Substitutions in a minibinder against Rho GTPase-activating protein 5

The target was the pG1 pseudoGTPase domain of human Rho GTPase-activating protein 5.

Target sequence: STNIDKVNLFILGKDGLAQELANEIRTQSTDDEYALDGKIYELDLRPVDAKSPYFLSQLWTAAFKPHGCFCVFNSIESLSFIGEFIGKIRTEASQIRKDKYMANLPFTLILANQRDSISKNLPILRHQGQQLANKLQCPFVDVPAGTYPRKFNETQIKQALRGVLESVKHNLDV

Starting binder sequence: EVRVLKNLIEKIKRLPDTDGEEYYDALWNASSYIFYLRWYGDKNDPEMLRLVAEAERLVEEALKR

Folding the sequences together gives this model.
Amino acid sequence: STNIDKVNLFILGKDGLAQELANEIRTQSTDDEYALDGKIYELDLRPVDAKSPYFLSQLWTAAFKPHGCFCVFNSIESLSFIGEFIGKIRTEASQIRKDKYMANLPFTLILANQRDSISKNLPILRHQGQQLANKLQCPFVDVPAGTYPRKFNETQIKQALRGVLESVKHNLDV
Amino acid sequence: EVRVLKNLIEKIKRLPDTDGEEYYDALWNASSYIFYLRWYGDKNDPEMLRLVAEAERLVEEALKR
């Protein structure tokens, strides 16, 4: 039989951004199989909107246990939310739920750099995103718009996936 | 929205003072909903403010154990 690594990815974003990113990754996939650097992964993507009052409960259902999480932002507000979210997960997963797996969940911060209306804030947003990523010891990927019909630049999407999949593989080998 | 948090508070108060999974799940959900309400709740709603404060106290007391 073929050995294909199954990877569950939680994607958190605001105003439909998580779903858009999931759709782009699925567009790059064939039957939920994502080929990257000579290996095939079965990606199970769960995009969740930050404004949903139940988004945290969607993270740990018995049917879906994430191996990693993309946190996608395009504003200072959404970046701040993500920072608090990651801090909350790391602190409370160990202290309330006693769950070392969730306390060590790999996160990747993704700047969705696709809106002309935020271009004057982009250097500040990028800088603060990188600073937060450094503070939280998470990868940071700046993903600009792709060329038609891609909403996200494929190269940076692959870079983001490469980073999280490498982290997940390391955790799974332990 | 505030109704969900109210129900979680009552559940935490009703559950015995144990290390049971149901108790910790209720605490986790309450802390999660406090987080949501801090970002998206009506800050001028006195019932929301009261429930958030009560839930925060319950979570803080549990974390001291």

All structures and binding outcomes here are computed predictions, with no measurements behind them.

Round 1. Checked Y24L and F35K, both in binder helix 2, in silico; the pair looked like a downgrade from the starting design. Neither binder could be placed reliably on the target, so no contacts explained the cost of losing the two aromatic rings. The start remained the working design.

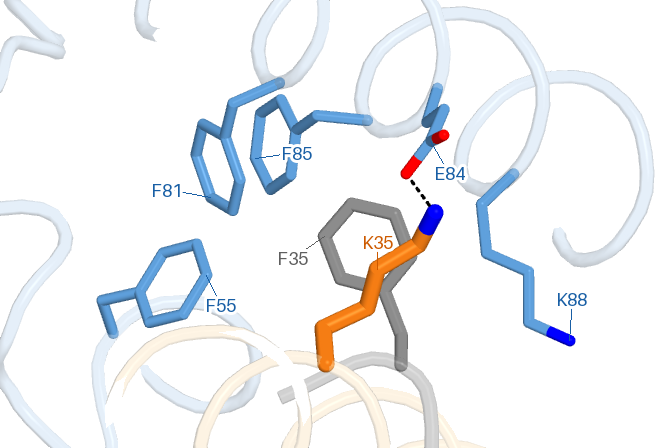
Binder F35K with target F55, F81, E84, F85 and K88, with the old side chain gray, the new one orange and target residues blue. Here and below, any dashes link polar atoms that lie close in one sampled model; some don't hold up in repeat predictions, and the text doesn't count them.

Round 2. After L63N in helix 3, the binder was predicted to hold the target more loosely than the working design did. Its placement was again uncertain. Asparagine is more polar than leucine and less suited to a helix, either of which may have mattered.

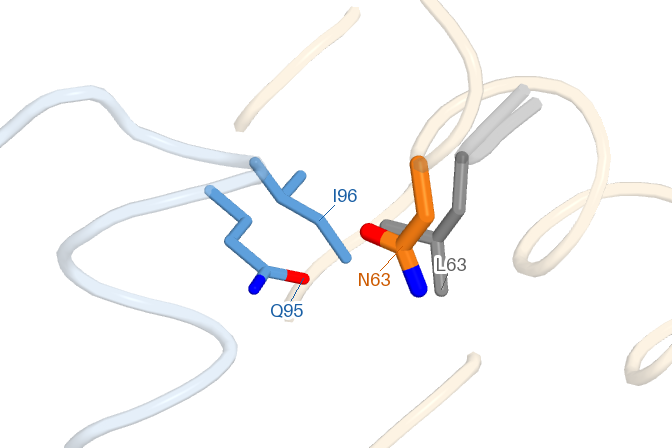
Binder L63N with target Q95 and I96.

Round 3. For the binder carrying V4L in helix 1 and F35L in helix 2, computed association was disfavored relative to the working design. Both positions stayed hydrophobic, and no dependable model of the complex emerged to explain the drop.

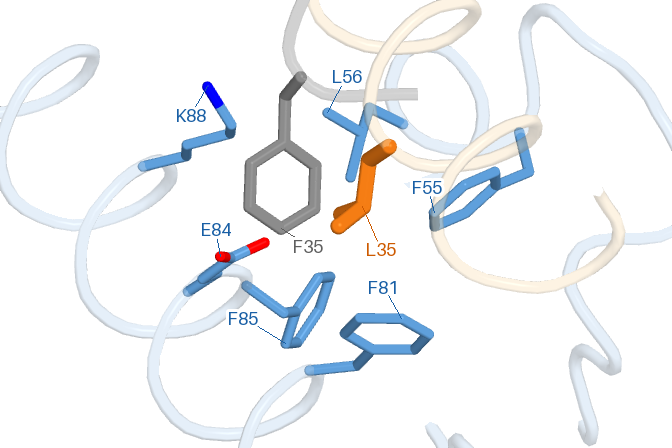
Binder F35L with target F55, L56, F81, E84, F85 and K88.

Round 4. Predicted affinity for F35L alone was essentially unaltered, and the working design stood. The binding geometry stayed unresolved, but the comparison suggested that the previous loss came from V4L, alone or in combination.

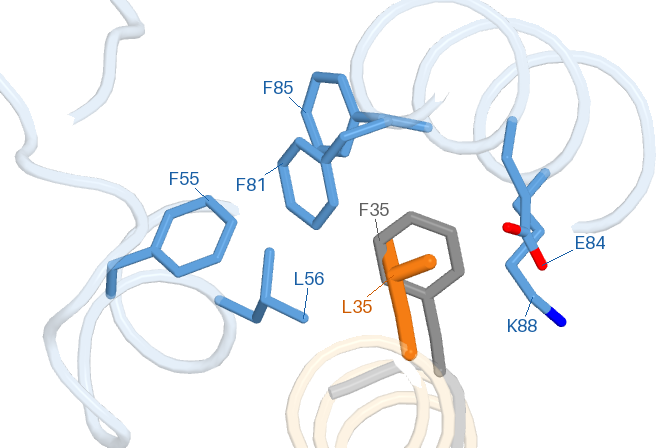
Binder F35L alongside target F55, L56, F81, E84, F85 and K88.

Round 5. Modelled binding strength for the variant with Y24R in helix 2 and A62F in helix 3 seemed far higher than for the working design. A credible complex appeared where there had been none. Binder R24 hydrogen-bonded to the backbone of target Q95 and I96 and lay against I96 and K98, despite the lysine's like charge. Binder F62 also rested on target I96. Arginine suits the exposed carbonyls at a helix end, and phenylalanine can cover an isoleucine, so either substitution could have contributed. The variant became the working design.

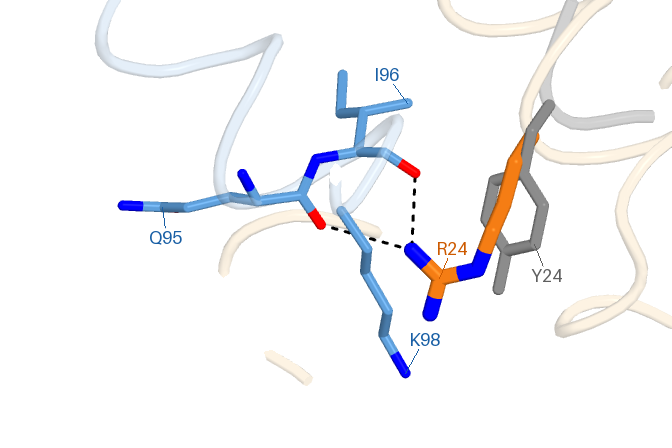
Binder Y24R with target Q95, I96 and K98.

Round 6. F35M in helix 2 was predicted to leave the binder on par with the working design. Methionine met the same target residues as the ring had: F55, F81, E84, F85 and K88. Together with F35L, this suggested that the patch accepted sizeable hydrophobic side chains, aromatic or not. The binder kept F35.

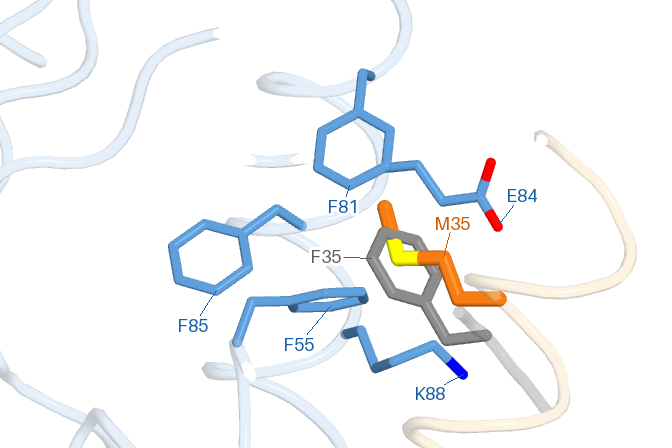
Binder F35M with target F55, F81, E84, F85 and K88.

Round 7. Checked E1M at the N-terminus with S31D and W39Y in helix 2 in silico; the set looked like a large downgrade. Binder E1 had touched target P53, binder S31 had hydrogen-bonded to target K88 and E92, and binder W39 had covered target S80 and F81 while bonding to E84. The variant had no trustworthy placement. Repulsion between the new aspartate and target E92 was a plausible cause, though not an isolated one.

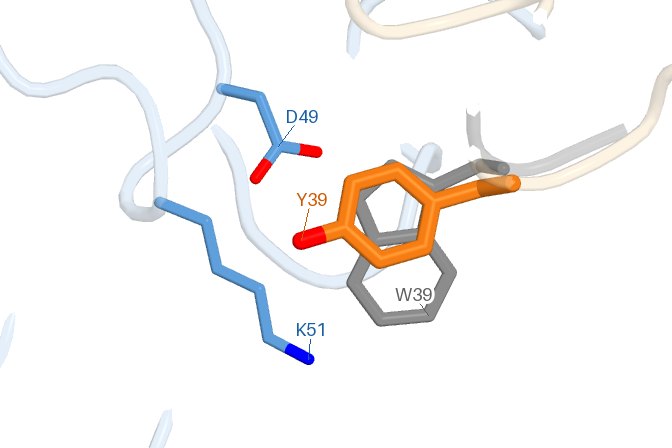
Binder W39Y with target D49 and K51, the old binder laid onto the new pose.

Round 8. After Y40F in helix 2, the binder was expected to hold on slightly more tightly than the working design. Both rings sat against target A50, K51 and F81. Removing the hydroxyl may have made the ring a little easier to bury there. F40 was carried forward.

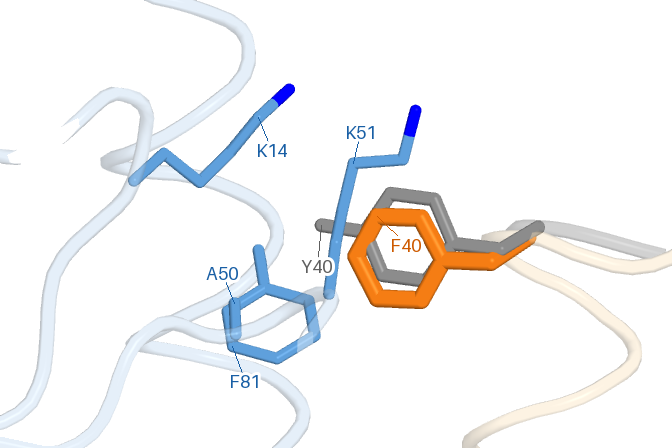
Binder Y40F with target K14, A50, K51 and F81.

Round 9. With E1W at the N-terminus and V59L in helix 3, predicted association was disfavored relative to the working design. Binder W1 lay on target P53 and Y54, where glutamate had only grazed P53. Binder L59 pressed on target I96, where valine had brushed E92 and I96. Elsewhere, binder W28 lost contact with target A93. The added packing brought no benefit, and the contacts did not clearly explain the loss.

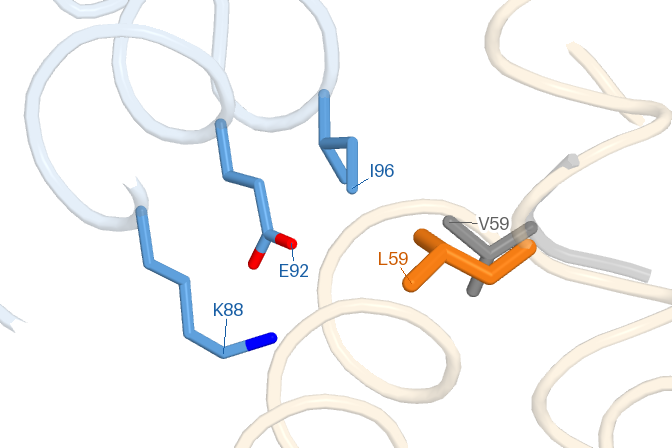
Binder V59L with target K88, E92 and I96.

Round 10. Computed affinity for D25A, Y33V and F40Y, all in helix 2, was about unchanged. Binder A25 gave up a salt bridge to target R97, binder V33 lost the tyrosine's contact with target L56, and binder Y40 kept the partners of F40. The lost contacts appeared dispensable, although opposing effects could have cancelled. The working design stayed as it was.

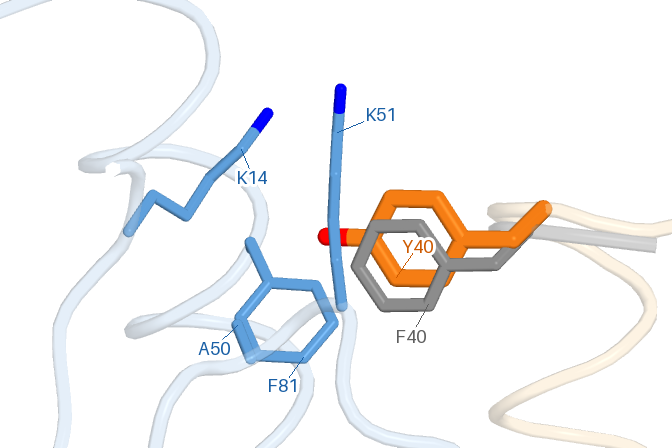
Binder F40Y with target K14, A50, K51 and F81.

Round 11. Predicted binding strength for the helix 2 variant W28Y, S31D and F35H was far lower than for the working design. Binder W28 had nestled among target W60, I89, E92, A93 and R97, and binder F35 among target F81, E84, F85 and K88. No reliable complex remained. A smaller ring at 28 or a polar one at 35 could have spoiled that packing, and aspartate again replaced the serine that bonded to acidic target E92.

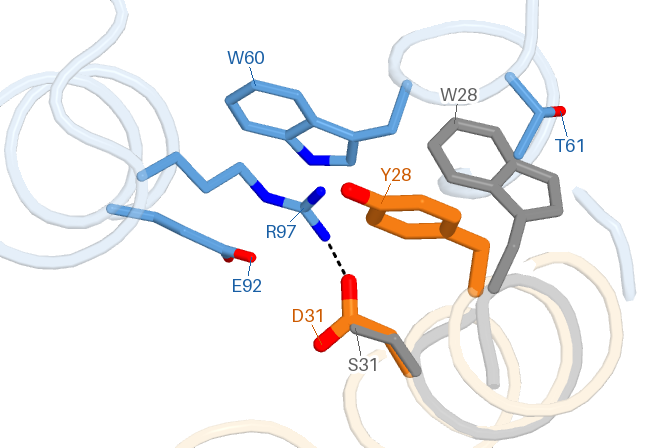
Binder W28Y and S31D with target W60, T61, E92 and R97, the old binder laid onto the new pose.

Round 12. E1W and D25Q gave a binder modelled as likely on par with the working design, and were not kept. Binder W1 again reached target P53 and Y54, while binder Q25 only skimmed target R97. The salt bridge once more seemed optional. The result also made V59L the likelier cause of the loss in round 9, without proving it.

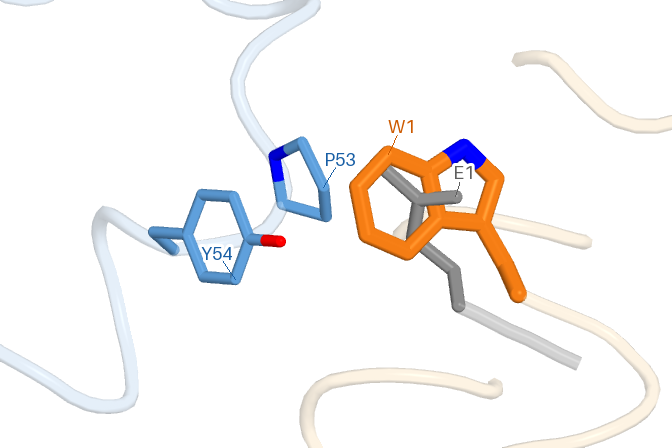
Binder E1W with target P53 and Y54.

Round 13. Checked F40Y, V59L and F62A in silico; together they looked like a downgrade. Binder Y40 gained a hydrogen bond to target D15 but left A50. Binder L59 met target I96, whereas binder A62 no longer reached it, and binder R24 lost its bond to the target Q95 backbone. Leucine at 59 may have been a poor replacement for the ring's cover of that helix end, but the three effects could not be separated.

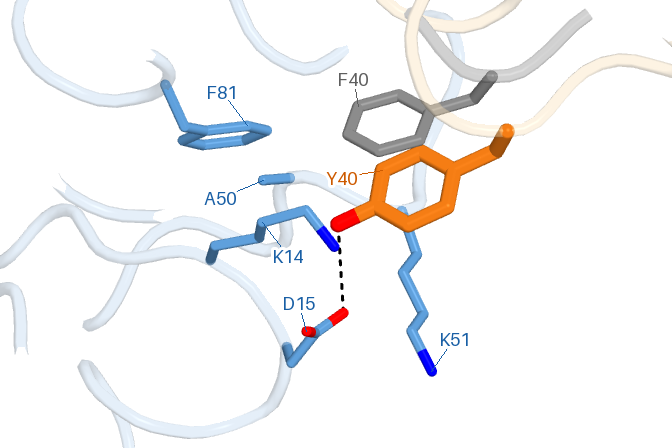
Binder F40Y with target K14, D15, A50, K51 and F81.

Round 14. After S32L and W39S in helix 2, the modelled binder held on more loosely than the working design. Binder L32 touched target L56 as serine had. Binder S39 still met target F81 but lost the tryptophan's contact with S80 and hydrogen bond to E84. That made position 39 the more obvious suspect, although binder R24 and L63 also lost contacts with target Q95 and I96, respectively.

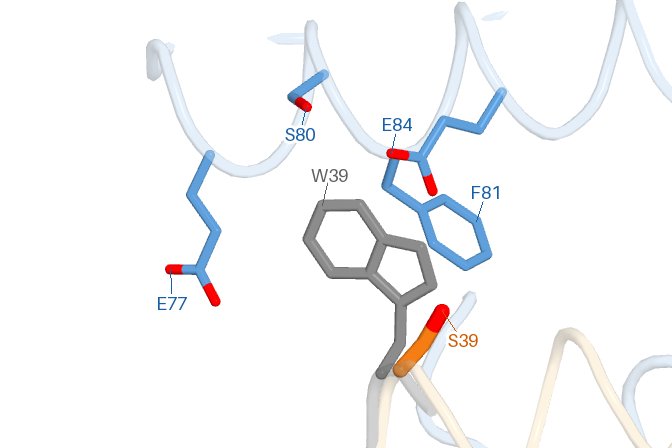
Binder W39S with target E77, S80, F81 and E84.

Round 15. Predicted affinity for W39H was probably compromised. Histidine kept the hydrogen bond to target E84 and the contact with F81, but no longer covered S80. If the drop was real, it suggested that the broad indole surface mattered beyond its hydrogen bond.

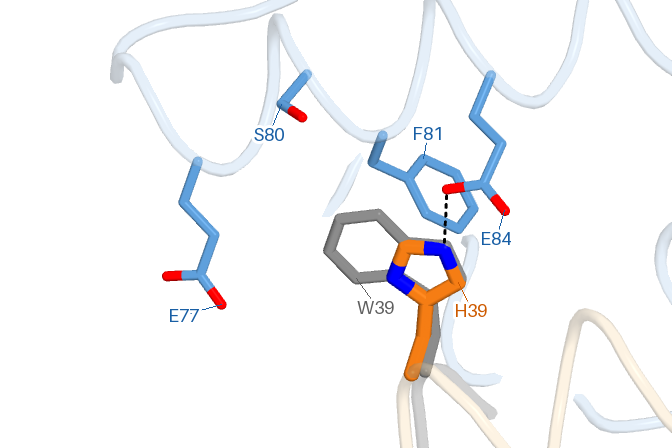
Binder W39H with target E77, S80, F81 and E84.

Round 16. Computed binding strength for the S32F, F35Y and W39E variant seemed far lower than for the working design. The binder could no longer be positioned with confidence. Judging from the old contacts, glutamate at 39 could have repelled target E84, a hydroxyl at 35 could have been buried against target F81 and F85, and a ring at 32 could have crowded target L56.

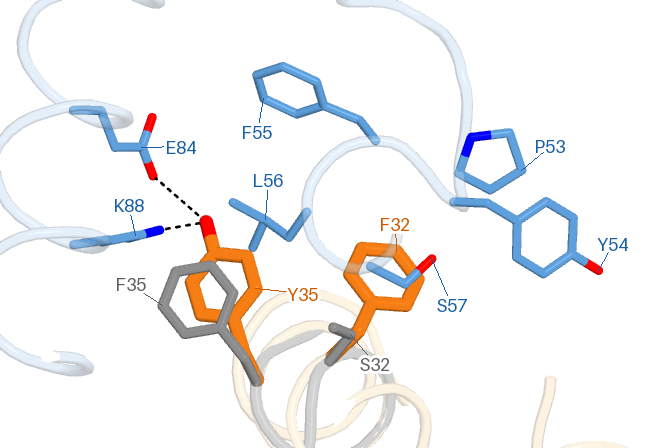
Binder F35Y and S32F with target P53 through S57, E84 and K88, the old binder laid onto the new pose.

Round 17. K6R in helix 1, with Y33V and I34A in helix 2, gave what was predicted to be a slightly better binder than the working design. Positions 6 and 34 had no stable target contact before or after, and binder V33 only grazed target L56, where tyrosine had packed. Binder Y36 gained contact with target F55, but the contacts offered little explanation. All three substitutions were carried forward.

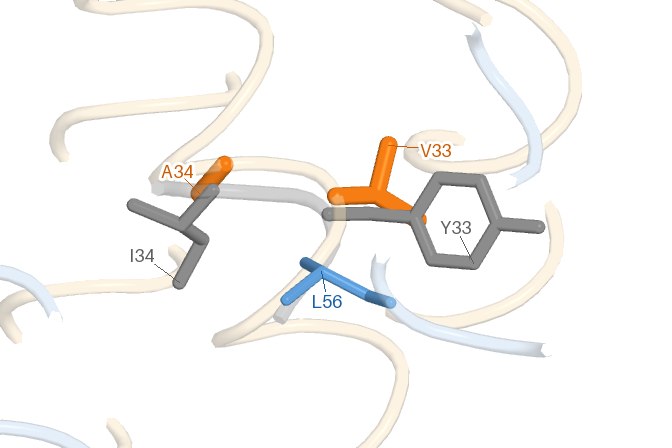
Binder Y33V and I34A with target L56.

Round 18. For the binder carrying S32E, predicted association was on par with the working design. Glutamate kept the contact with target L56, reached Y54 and hydrogen-bonded to the backbone of L56 and S57. Meanwhile, binder W28 left target W60 and binder Y36 left target F55. Those losses, or the cost of desolvating a charge, may have offset the new bonds. S32 was retained.

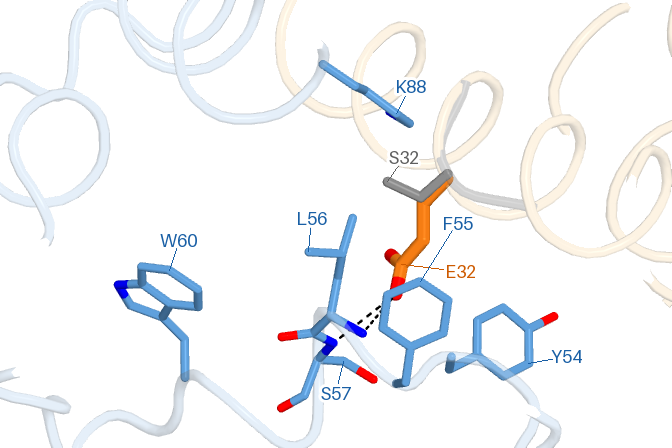
Binder S32E with target Y54, F55, L56, S57, W60 and K88.

The best design overall came from round 17 and was predicted to bind far better than the start. It carried K6R, Y24R, Y33V, I34A, Y40F and A62F, and its interface was modelled with moderate confidence.

Final binder sequence: EVRVLRNLIEKIKRLPDTDGEEYRDALWNASSVAFYLRWFGDKNDPEMLRLVAEAERLVEEFLKR

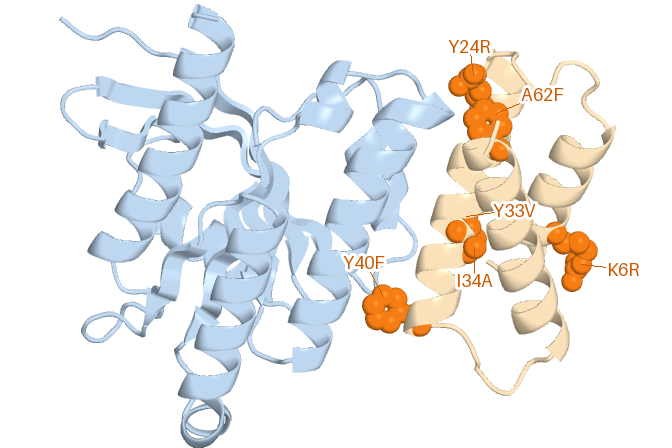
The whole final complex, with the target pale blue, the binder pale orange and side chains that differ from the start as orange spheres.

The predictions favored a binder that laid helix 2 along the target and enclosed target I96. Binder R24 and F62 brought the largest gain as a pair, supplying backbone hydrogen bonds and hydrophobic cover alongside binder L27 and L63. Along helix 2, the favored binder had tryptophan at 28 near target W60 and I89, a small neutral hydrogen-bonding residue at 31 for target K88 and E92, and a sizeable hydrophobe at 35 for target F81 and F85. It had tryptophan at 39 for target S80, F81 and E84, and phenylalanine was slightly preferred at 40. Binder Y36 bonded to the target K51 backbone and binder R38 paired with target E84, though neither was varied.

Binder positions 25, 32 and 33 tolerated some change, and extra contacts did not reliably improve predicted binding. The predictions disfavored asparagine at 63 and probably smaller residues at 39. On the evidence of combined substitutions only, they also argued against acids at 31 or 39, polar groups at 35, smaller residues at 28 or 62, and leucine at 4 or 59.